Side-chain swaps in a minibinder against shikimate kinase

Target, shikimate kinase: MSLDTPLILIGPAATGKTTLGQIVAASLSVPFVDIDEIAEPYYEESGWNLEKLSHRSSIVGRVAAEREWEAARAHAVCRVLDDHPDAVIALGAGHTSYKNEHHLQRVRTALKDAPCVLLVLPSADRSEALSTLRNRSLVSKGTYWISSGHDFLAEWLDDQGTRGLATATLITGSESPETTAKRIVTMLQRTDS

Starting binder: MTAAEKLKLILKAAGGTEEQKALFLLNVIFGAPYSAENAIAVQQIWDRVEAELMKYSEEEREEVWQAMKELAKEIKRERQ

Here is the predicted structure of the unmutated complex.
Amino acid sequence: MSLDTPLILIGPAATGKTTLGQIVAASLSVPFVDIDEIAEPYYEESGWNLEKLSHRSSIVGRVAAEREWEAARAHAVCRVLDDHPDAVIALGAGHTSYKNEHHLQRVRTALKDAPCVLLVLPSADRSEALSTLRNRSLVSKGTYWISSGHDFLAEWLDDQGTRGLATATLITGSESPETTAKRIVTMLQRTDS
Amino acid sequence: MTAAEKLKLILKAAGGTEEQKALFLLNVIFGAPYSAENAIAVQQIWDRVEAELMKYSEEEREEVWQAMKELAKEIKRERQ
């Protein structure tokens, strides 16, 4: 099935994907979908939900629990694309980051016909990007994204699977979300023509 | 030590106010939302609870999880 989705945003937590996606979707007069807001029914189709994730995290630790539900995350990506073919879609960091190659390949196949999969990062410099995302995560969510010595932000930022899914990378730097969204819209109109 | 006693120690070590601990339990067990002003504190409680839980055996962590569910149910009933 050919995807009509104008833009799929990927990247680590705290990159601003939701804000950018909302502005771009409004500019294009299309729906905006943040997968994290609507994925619970999709996870349930795979025998998972957020309570189960919290439970497993309490038993085996967050790192191991994240590996256990990779199939559910990959399934949710396929489902959101099927259900929202016209929308600007923001995917979570975990929706493109897998240790099991079979699940990454499922997501790659689901995205293969998407016209724009945009990796959003705050800086081209790794150290600066990581520092920026860590500070934003602490200020807005109260977490460093570190669990039992494992650095999830670093994992997501360094993830080659995620980078390999992207058709382009967008560096936001110190731009306002409005300015960055205008750059995205211009880019999309150029490729759409 | 009972699972309830272990949970009490874990929550004491996690810090935060009694209200923030209640919001944490309602969120982790029932998915209940909390205000943006509490977001940092609730996430910090979860991070600390996880760290404390890992000091116990897997079997003990399962027992504590069941105690968390019972406490969250009690809190939910009291707020209705």
């Amino acid at each position: 099935m050919s995807l009509d989705t104008p833009l799929i945003l990927i990247g680590p937590a705290a990159t601003g994907k939701t804000t950018l996606g909302q502005i771009v979707a409004a500019s294009l007069s299309v729906p905006f979908v943040d997968i994290d807001e609507i994925a619970e029914p999709y996870y349930e189709e795979s025998g998972w939900n957020l309570e189960k994730l919290s439970h497993r995290s309490s038993i085996v630790g967050r790192v191991a629990a994240e590996r256990e539900w990779e199939a559910a995350r990959a399934h949710a990506v396929c489902r959101v694309l099927d259900d929202h073919p016209d929308a600007v879609i923001a995917l979570g960091a975990g929706h493109t980051s897998y240790k099991n190659e079979h699940h990454l390949q499922r997501v790659r196949t689901a995205l293969k016909d998407a016209p724009c999969v945009l990796l959003v990062l705050p800086s081209a410099d790794r150290s600066e990007a990581l520092s920026t995302l860590r500070n934003r995560s602490l200020v807005s969510k109260g977490t460093y994204w570190i669990s039992s010595g494992h650095d999830f932000l670093a994992e997501w930022l360094d993830d080659q699977g995620t980078r390999g899914l992207a058709t382009a990378t967008l560096i936001t730097g110190s731009e306002s979300p409005e300015t960055t969204a205008k750059r995205i819209v211009t880019m999309l109109q150029r490729t759409d023509s | 030590m009972t699972a309830a006693e272990k949970l009490k120690l874990i929550l004491k070590a996690a810090g935060g106010t009694e209200e923030q601990k209640a919001l944490f339990l309602l969120n982790v067990i029932f998915g209940a939302p909390y205000s943006a002003e509490n977001a940092i504190a609730v996430q910090q409680i979860w991070d600390r609870v996880e760290a404390e839980l890992m000091k116990y055996s897997e079997e003990e962590r399962e027992e504590v999880w069941q105690a968390m569910k019972e406490l969250a149910k009690e809190i939910k009933r009291e707020r209705q």

Every structure and binding effect described here is predicted by computer, and none has been measured in a laboratory.

1. The first mutant swaps D to A at position 47, in the binder's third helix, where the aspartate only grazes target loop residues G142 and T143. Predicted binding is essentially unchanged. The alanine makes no steady contact, which suggests that the aspartate contributes little in this setting. The starting sequence remains the working design.

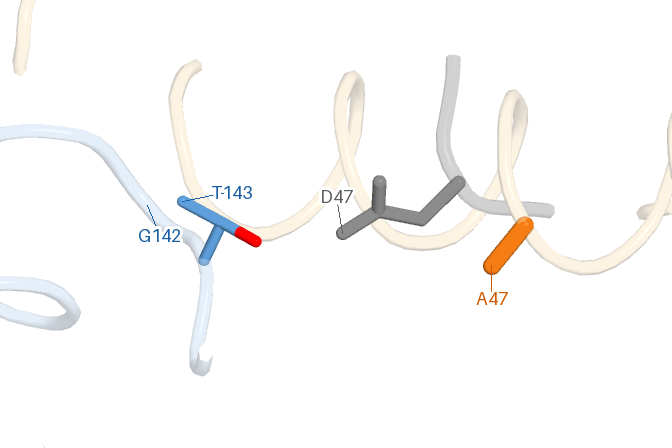
D to A at position 47 near target G142 and T143, with the old side chain gray, the new one orange and target residues blue. Here and below, any dashes link polar atoms that lie close in one sampled model; only those that persist from model to model count as bonds in the text.

2. Three swaps fall in helix 3: Q to E at position 43, E to T at position 50 and M to D at position 54. Binder Q43 rests on target G142 and T143, E50 hydrogen-bonds to target S147 and the R62 backbone, and M54 lies against target G61. The mutant is a far poorer predicted binder and cannot be placed reliably on the target. Threonine may be too short to replace E50, and two new acids may be costly to bury, but the effects cannot be separated.

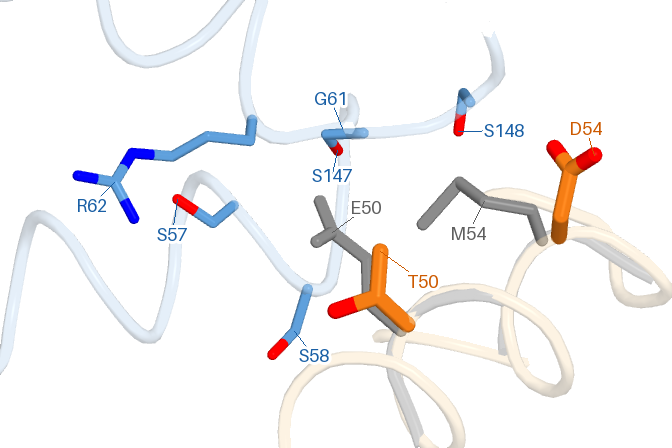
E to T at position 50 and M to D at position 54, overlaid on the earlier pose near target G61, R62 and S147.

3. This mutant combines W to E at position 46, in helix 3, with W to Y at position 65, in helix 4. Binder W46 skims target S54, S57 and S58, while W65 sits against target S54, H55 and S58. The pair is predicted to boost binding and enters the working design. Y65 keeps the packing on target H55 and S58, and E46 just reaches target R62, whose positive charge may favor an acid nearby. Other contacts shift, with binder A39 replacing I40 against target G142 and binder Q43 gaining a hydrogen bond to target T143. Neither swap can be credited alone.

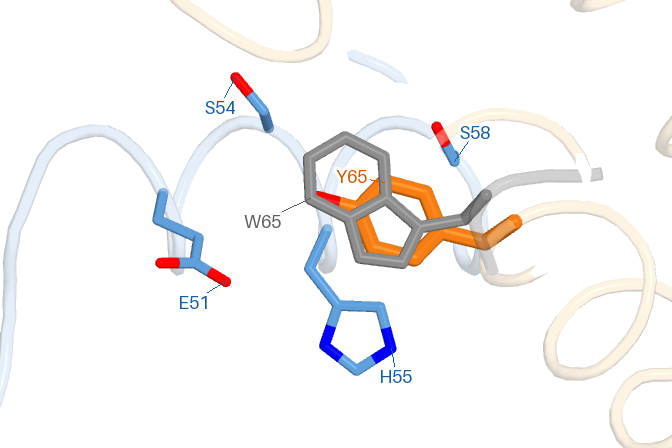
W to Y at position 65, beside target E51, S54, H55 and S58.

4. The swaps are L to E at position 9, Q to E at position 20 and V to F at position 64, in helices 1, 2 and 4. None of the old residues steadily touches the target. Predicted binding diminishes sharply. The new residues make no steady contact either, though binder L53 loses its hold on target S58. The contacts explain little, and disturbed packing within the binder is one possibility.

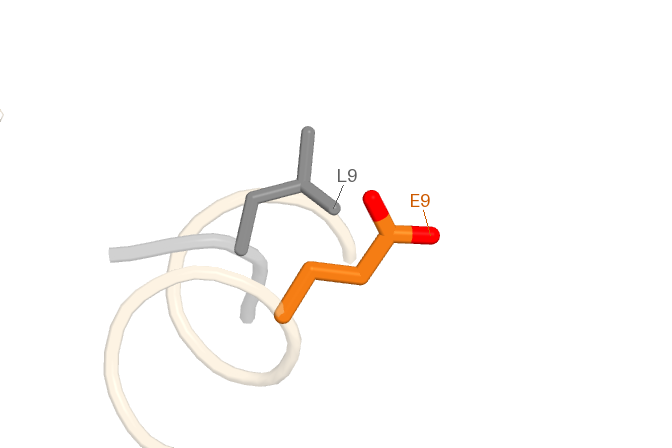
L to E at position 9, with no target residue close enough to draw.

5. Helix 2 receives a single swap, V to F at position 28, where the valine makes a backbone hydrogen bond with target S54. The result is a better predicted binder and becomes the working design. F28 packs against target S54 and S57, and binder Y65 gains hydrogen bonds to target S54 and the E51 backbone. The larger ring probably covers a stretch of target helix that valine cannot, outweighing lost contacts with target T143 and V60.

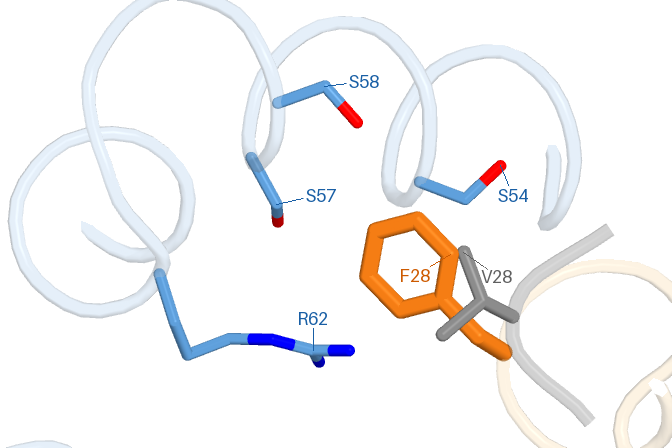
V to F at position 28, beside target S54, S57, S58 and R62.

6. Next come F to I at position 28, I to P at position 40 and Q to E at position 43. In the working design, F28 lies on target S54 and S57, I40 on target Y144, and Q43 on target I146. These swaps are predicted to diminish binding greatly, and no dependable arrangement of the complex emerges. Proline lacks the backbone NH that a helix uses for hydrogen bonding, so it may distort helix 3, though all three swaps could contribute.

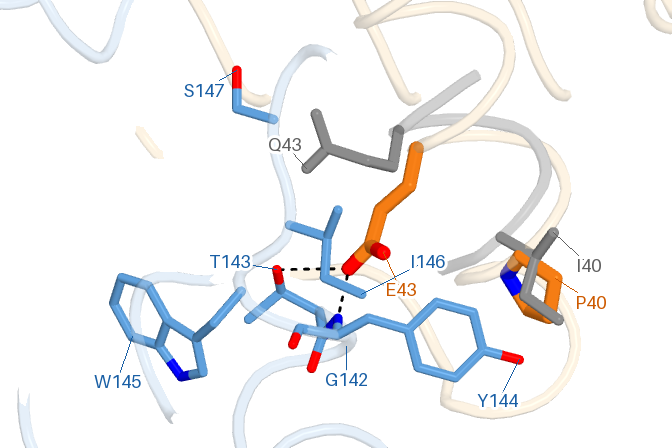
Q to E at position 43 and I to P at position 40, along target residues G142 to S147.

7. This mutant carries F to L at position 28, I to H at position 29 and L to H at position 53. Binder F28 covers target S54 and S57, I29 brushes target L50 and S54, and L53 leans on target S58. It is a much poorer predicted binder. L28 makes only a backbone hydrogen bond with target S54, and H29 has no steady partner. H53 still packs against target S58 and bonds to its backbone, but binder Y65 loses its hydrogen bonds and binder E46 its salt bridge to target R62. Losing the phenyl ring and making two hydrophobic positions polar plausibly loosens the fit.

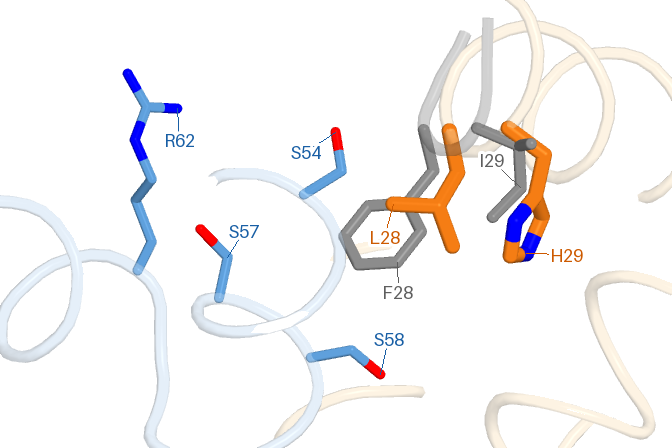
F to L at position 28 and I to H at position 29, near target S54, S57 and S58.

8. The only swap is E to S at position 50. The glutamate lies against target G61 and hydrogen-bonds to target S148 and the R62 backbone. Predicted binding falls steeply. Serine merely grazes target S148, and binder I40 and D47 lose their packing on target Y144 and S148, respectively. Glutamate seems to tie two separate stretches of the target together, across a gap that serine is too short to span.

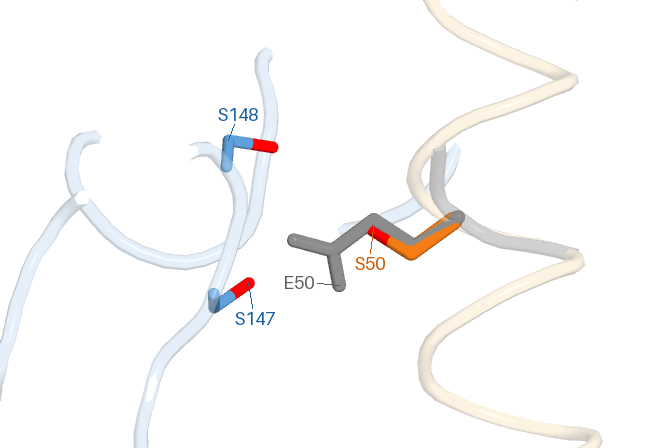
E to S at position 50 near target S147 and S148, with the old binder overlaid on the new pose.

9. Here the swaps are F to M at position 28, L to A at position 53 and M to R at position 68. Binder F28 meets target S54 and S57, while target S58 is touched firmly by binder L53 and lightly by M68. A far poorer predicted binder results. M28 has just a backbone hydrogen bond with target S54, A53 loses steady contact, and R68 hydrogen-bonds to target S58. That new bond apparently cannot make up for the lost packing.

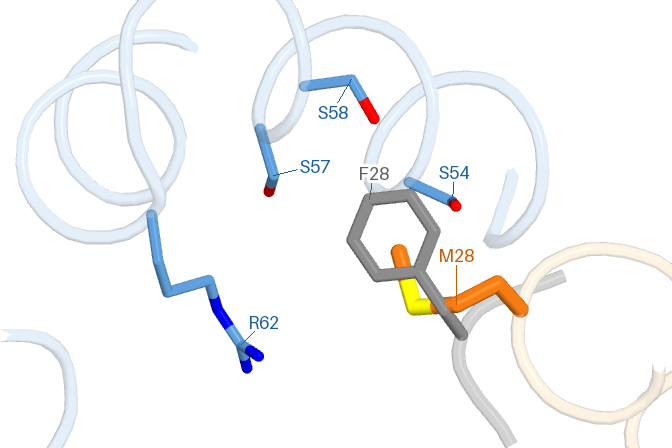
F to M at position 28, beside target S54, S57, S58 and R62.

10. F to I at position 28 now appears alone, replacing the ring that rests on target S54 and S57. The mutant is a poorer predicted binder. Like valine, leucine and methionine, isoleucine shows the backbone hydrogen bond with target S54 without the ring's packing. The salt bridge from binder E46 to target R62 also disappears. Hydrophobicity alone therefore seems insufficient, and a broad, flat ring probably fits these small serines better.

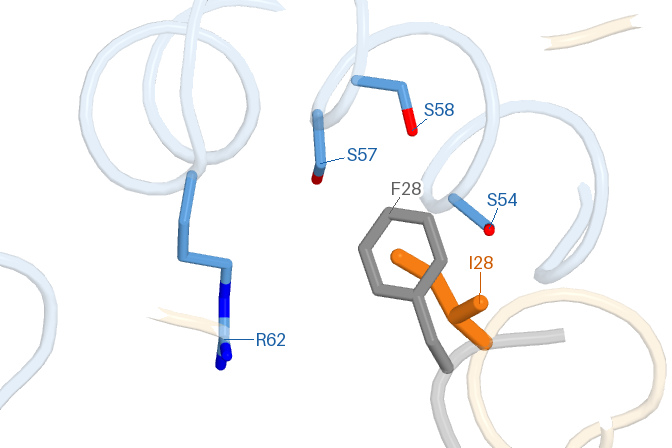
F to I at position 28, beside target S54, S57, S58 and R62.

11. Helix 4 takes E to M at position 58 and Y to Q at position 65. Binder E58 presses on target I59. Y65 covers target S54, H55 and S58 and hydrogen-bonds to S54 and the E51 backbone. The pair is predicted to diminish binding severely, leaving the binder's placement uncertain. Glutamine can form hydrogen bonds but has no aromatic face, a likely cost, although the swap at 58 may share the blame.

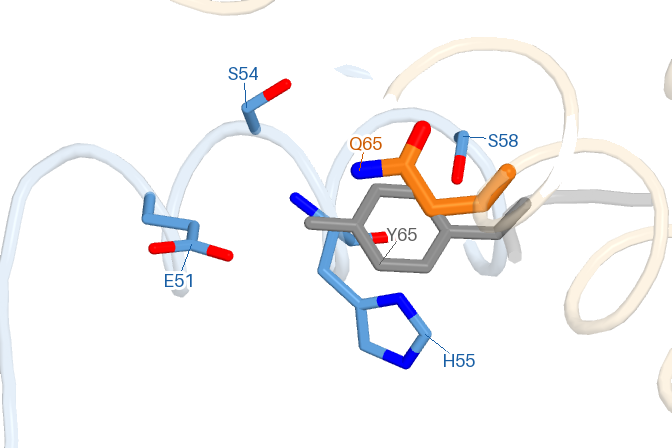
Y to Q at position 65, beside target E51, S54, H55 and S58.

12. This mutant joins A to I at position 39 with Y to D at position 65. Binder A39 sits against target G142, and Y65 lies along the target helix from E51 to S58. Predicted binding is much poorer, with no trustworthy complex from which to read contacts. Aspartate removes the ring and could repel target E51, while isoleucine may crowd the close approach to the loop.

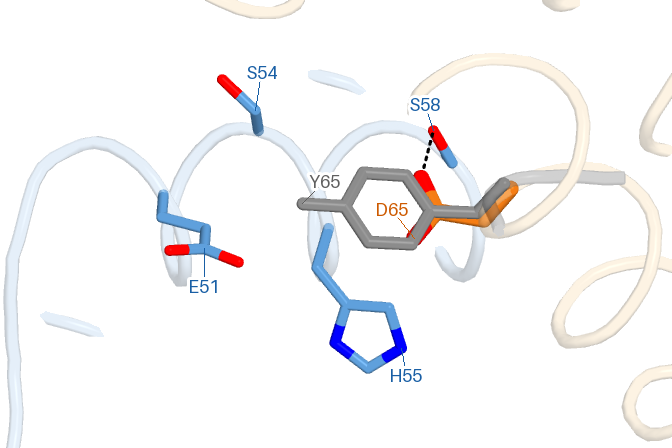
Y to D at position 65, beside target E51, S54, H55 and S58.

13. Q to E at position 43 is tested by itself, at a glutamine that packs against target I146. The swap is predicted to diminish binding. Yet E43 packs against target T143 and Y144 and hydrogen-bonds to T143 and the Y144 backbone. Binder Y34 also engages target G142, while binder D47 loses its packing on target S148. These contacts do not readily explain the decline. Stripping water from a charged group may cost more than the new bonds repay.

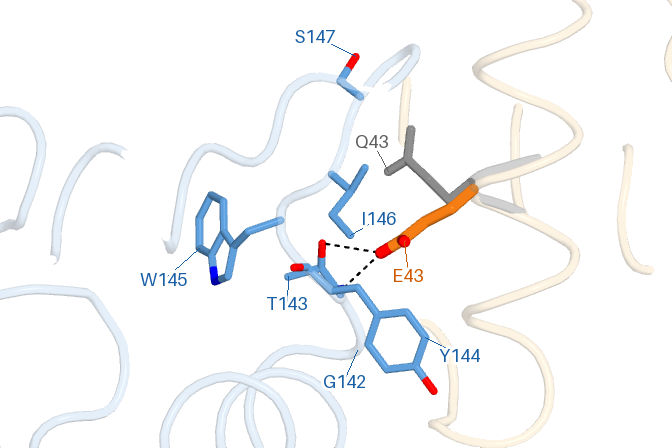
Q to E at position 43, along target residues G142 to S147.

14. The swaps are T to S at position 2, I to F at position 29 and Q to E at position 43. Binder T2, in a loop, has no steady target contact, I29 skims target L50 and S54, and Q43 meets target I146. This is a far poorer predicted binder. E43 again bonds to target T143 and Y144, while S2 and F29 find no steady partner. The drop exceeds that of E43 alone, perhaps because the bulky F29 disturbs the binder's own packing.

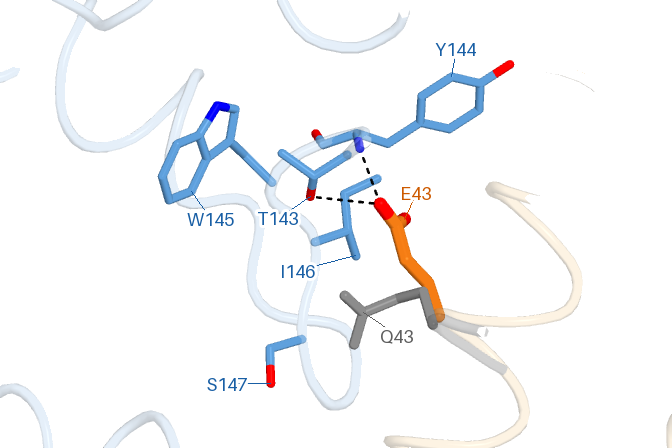
Q to E at position 43, along target residues T143 to S147.

15. This mutant has Y to H at position 34, E to H at position 62 and Y to W at position 65. Binder Y34, in a loop, grazes target G142, E62 packs and hydrogen-bonds with target H55, and Y65 spans target E51 to S58. It is a better predicted binder, and all three swaps join the working design. H34 lightly touches target K141 and G142, and H62 preserves the contacts with target H55. W65 covers target E51, S54, H55 and S58 and bonds to S54, while binder K69 and M54 gain packing on target E51 and V60, respectively. The broader ring may help, but tryptophan and tyrosine are exchanged only alongside other swaps, here and in mutant 3, so their order is unsettled.

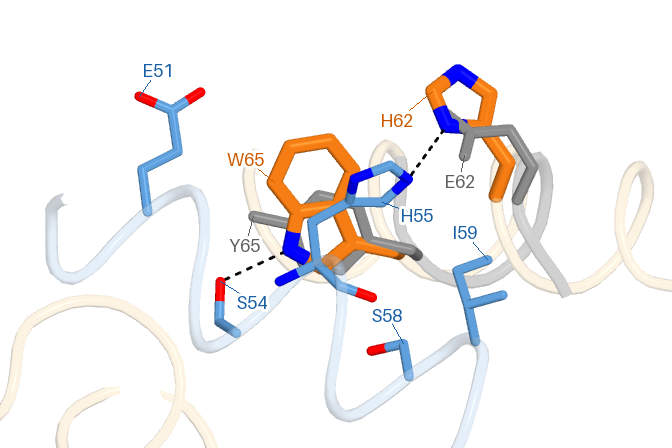
Y to W at position 65 and E to H at position 62, near target E51, S54, H55, S58 and I59.

16. Next are F to T at position 28, Q to M at position 43 and W to D at position 65. Binder F28 and W65 together cover the target helix around S54, and Q43 rests on target Y144 and I146. Predicted binding diminishes greatly, and the binder has no reliable position on the target. Replacing both rings with small polar groups probably removes much of the packing surface, though no swap is isolated.

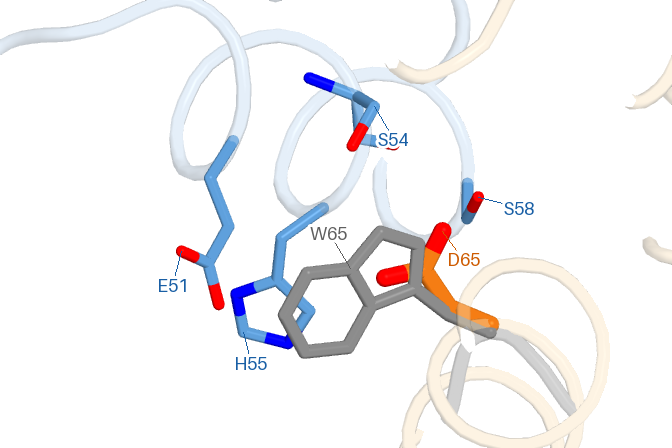
W to D at position 65, overlaid on the earlier pose beside target E51, S54, H55 and S58.

17. The mutant combines H to F at position 34, D to L at position 47 and E to M at position 58. Binder H34 brushes target K141 and G142, D47 hydrogen-bonds to the backbone of target S148, and E58 lies on target I59. The outcome is a much poorer predicted binder whose contacts cannot be assigned with confidence. Each swap trades a polar group for a hydrophobic one, which may suit these sites badly. M58 also appears in mutant 11, but neither case isolates it.

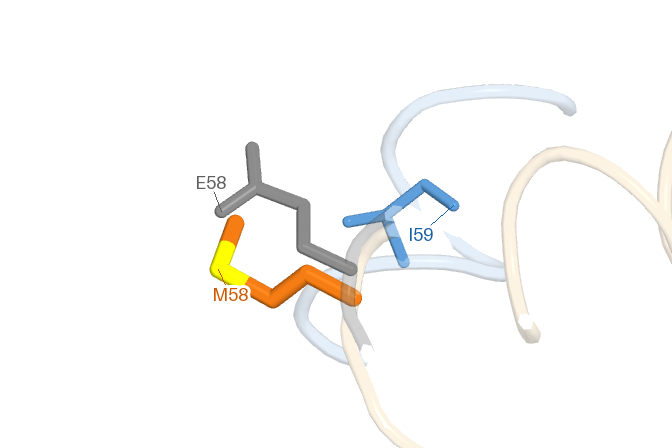
E to M at position 58, beside target I59.

18. Q to M at position 43 is paired with K to E at position 69. Binder Q43 touches target Y144 and I146, and K69 packs against target E51 and forms a salt bridge with it. Together they are predicted to diminish binding sharply, and no convincing complex is found. Reversing the charge at 69 likely turns attraction into repulsion, although methionine at 43 may add its own cost.

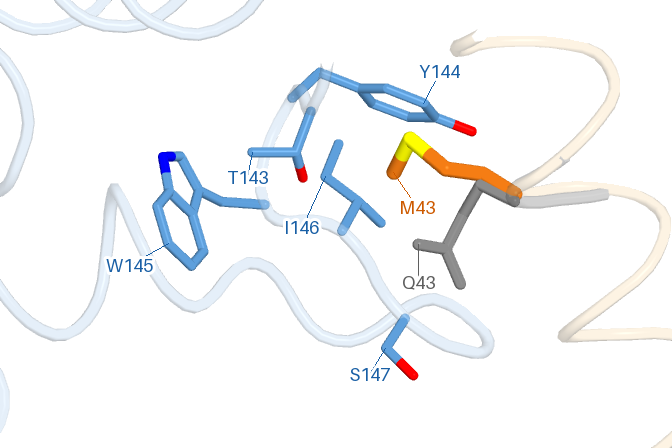
Q to M at position 43, overlaid on the earlier pose along target residues T143 to S147.

The best design overall is mutant 15, a far better predicted binder than the start, with a confidently modelled interface. It carries V to F at position 28, Y to H at position 34, W to E at position 46 and E to H at position 62, while position 65 is back to its starting tryptophan.

Final binder: MTAAEKLKLILKAAGGTEEQKALFLLNFIFGAPHSAENAIAVQQIEDRVEAELMKYSEEERHEVWQAMKELAKEIKRERQ

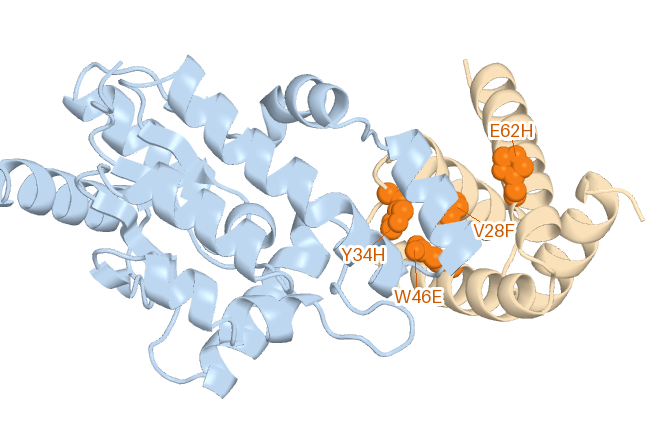
The whole final complex, with the target pale blue, the binder pale orange and side chains that differ from the start shown as orange spheres.

Against the target helix from E51 to I59, the predictions favor aromatic rings at binder positions 28 and 65. Single swaps support phenylalanine over valine or isoleucine at 28, and both tryptophan and tyrosine are accommodated at 65. Around these rings, binder L53 meets target S58, binder H62 meets target H55, and binder E58 and R61 meet target I59, with binder M54 on the adjoining target V60. Complementary charges pair binder K69 with target E51 and binder E46 with target R62. None of these surrounding positions is tested alone.

Along the target loop from G142 to S148, the predictions favor a long hydrogen-bonding glutamate at binder position 50, which also reaches the backbone of target R62, and neutral glutamine over glutamate at 43. Binder A39 and I40 supply close packing beside them.

The predictions argue most directly against shortening binder E50, putting a negative charge at 43 or removing the ring at 28. Combined swaps also caution against small polar residues at 65, an acid at 69, proline in helix 3 and replacing L53 or E58. Extra hydrogen bonds alone are a poor guide here, since several mutants gain them and are still poorer predicted binders.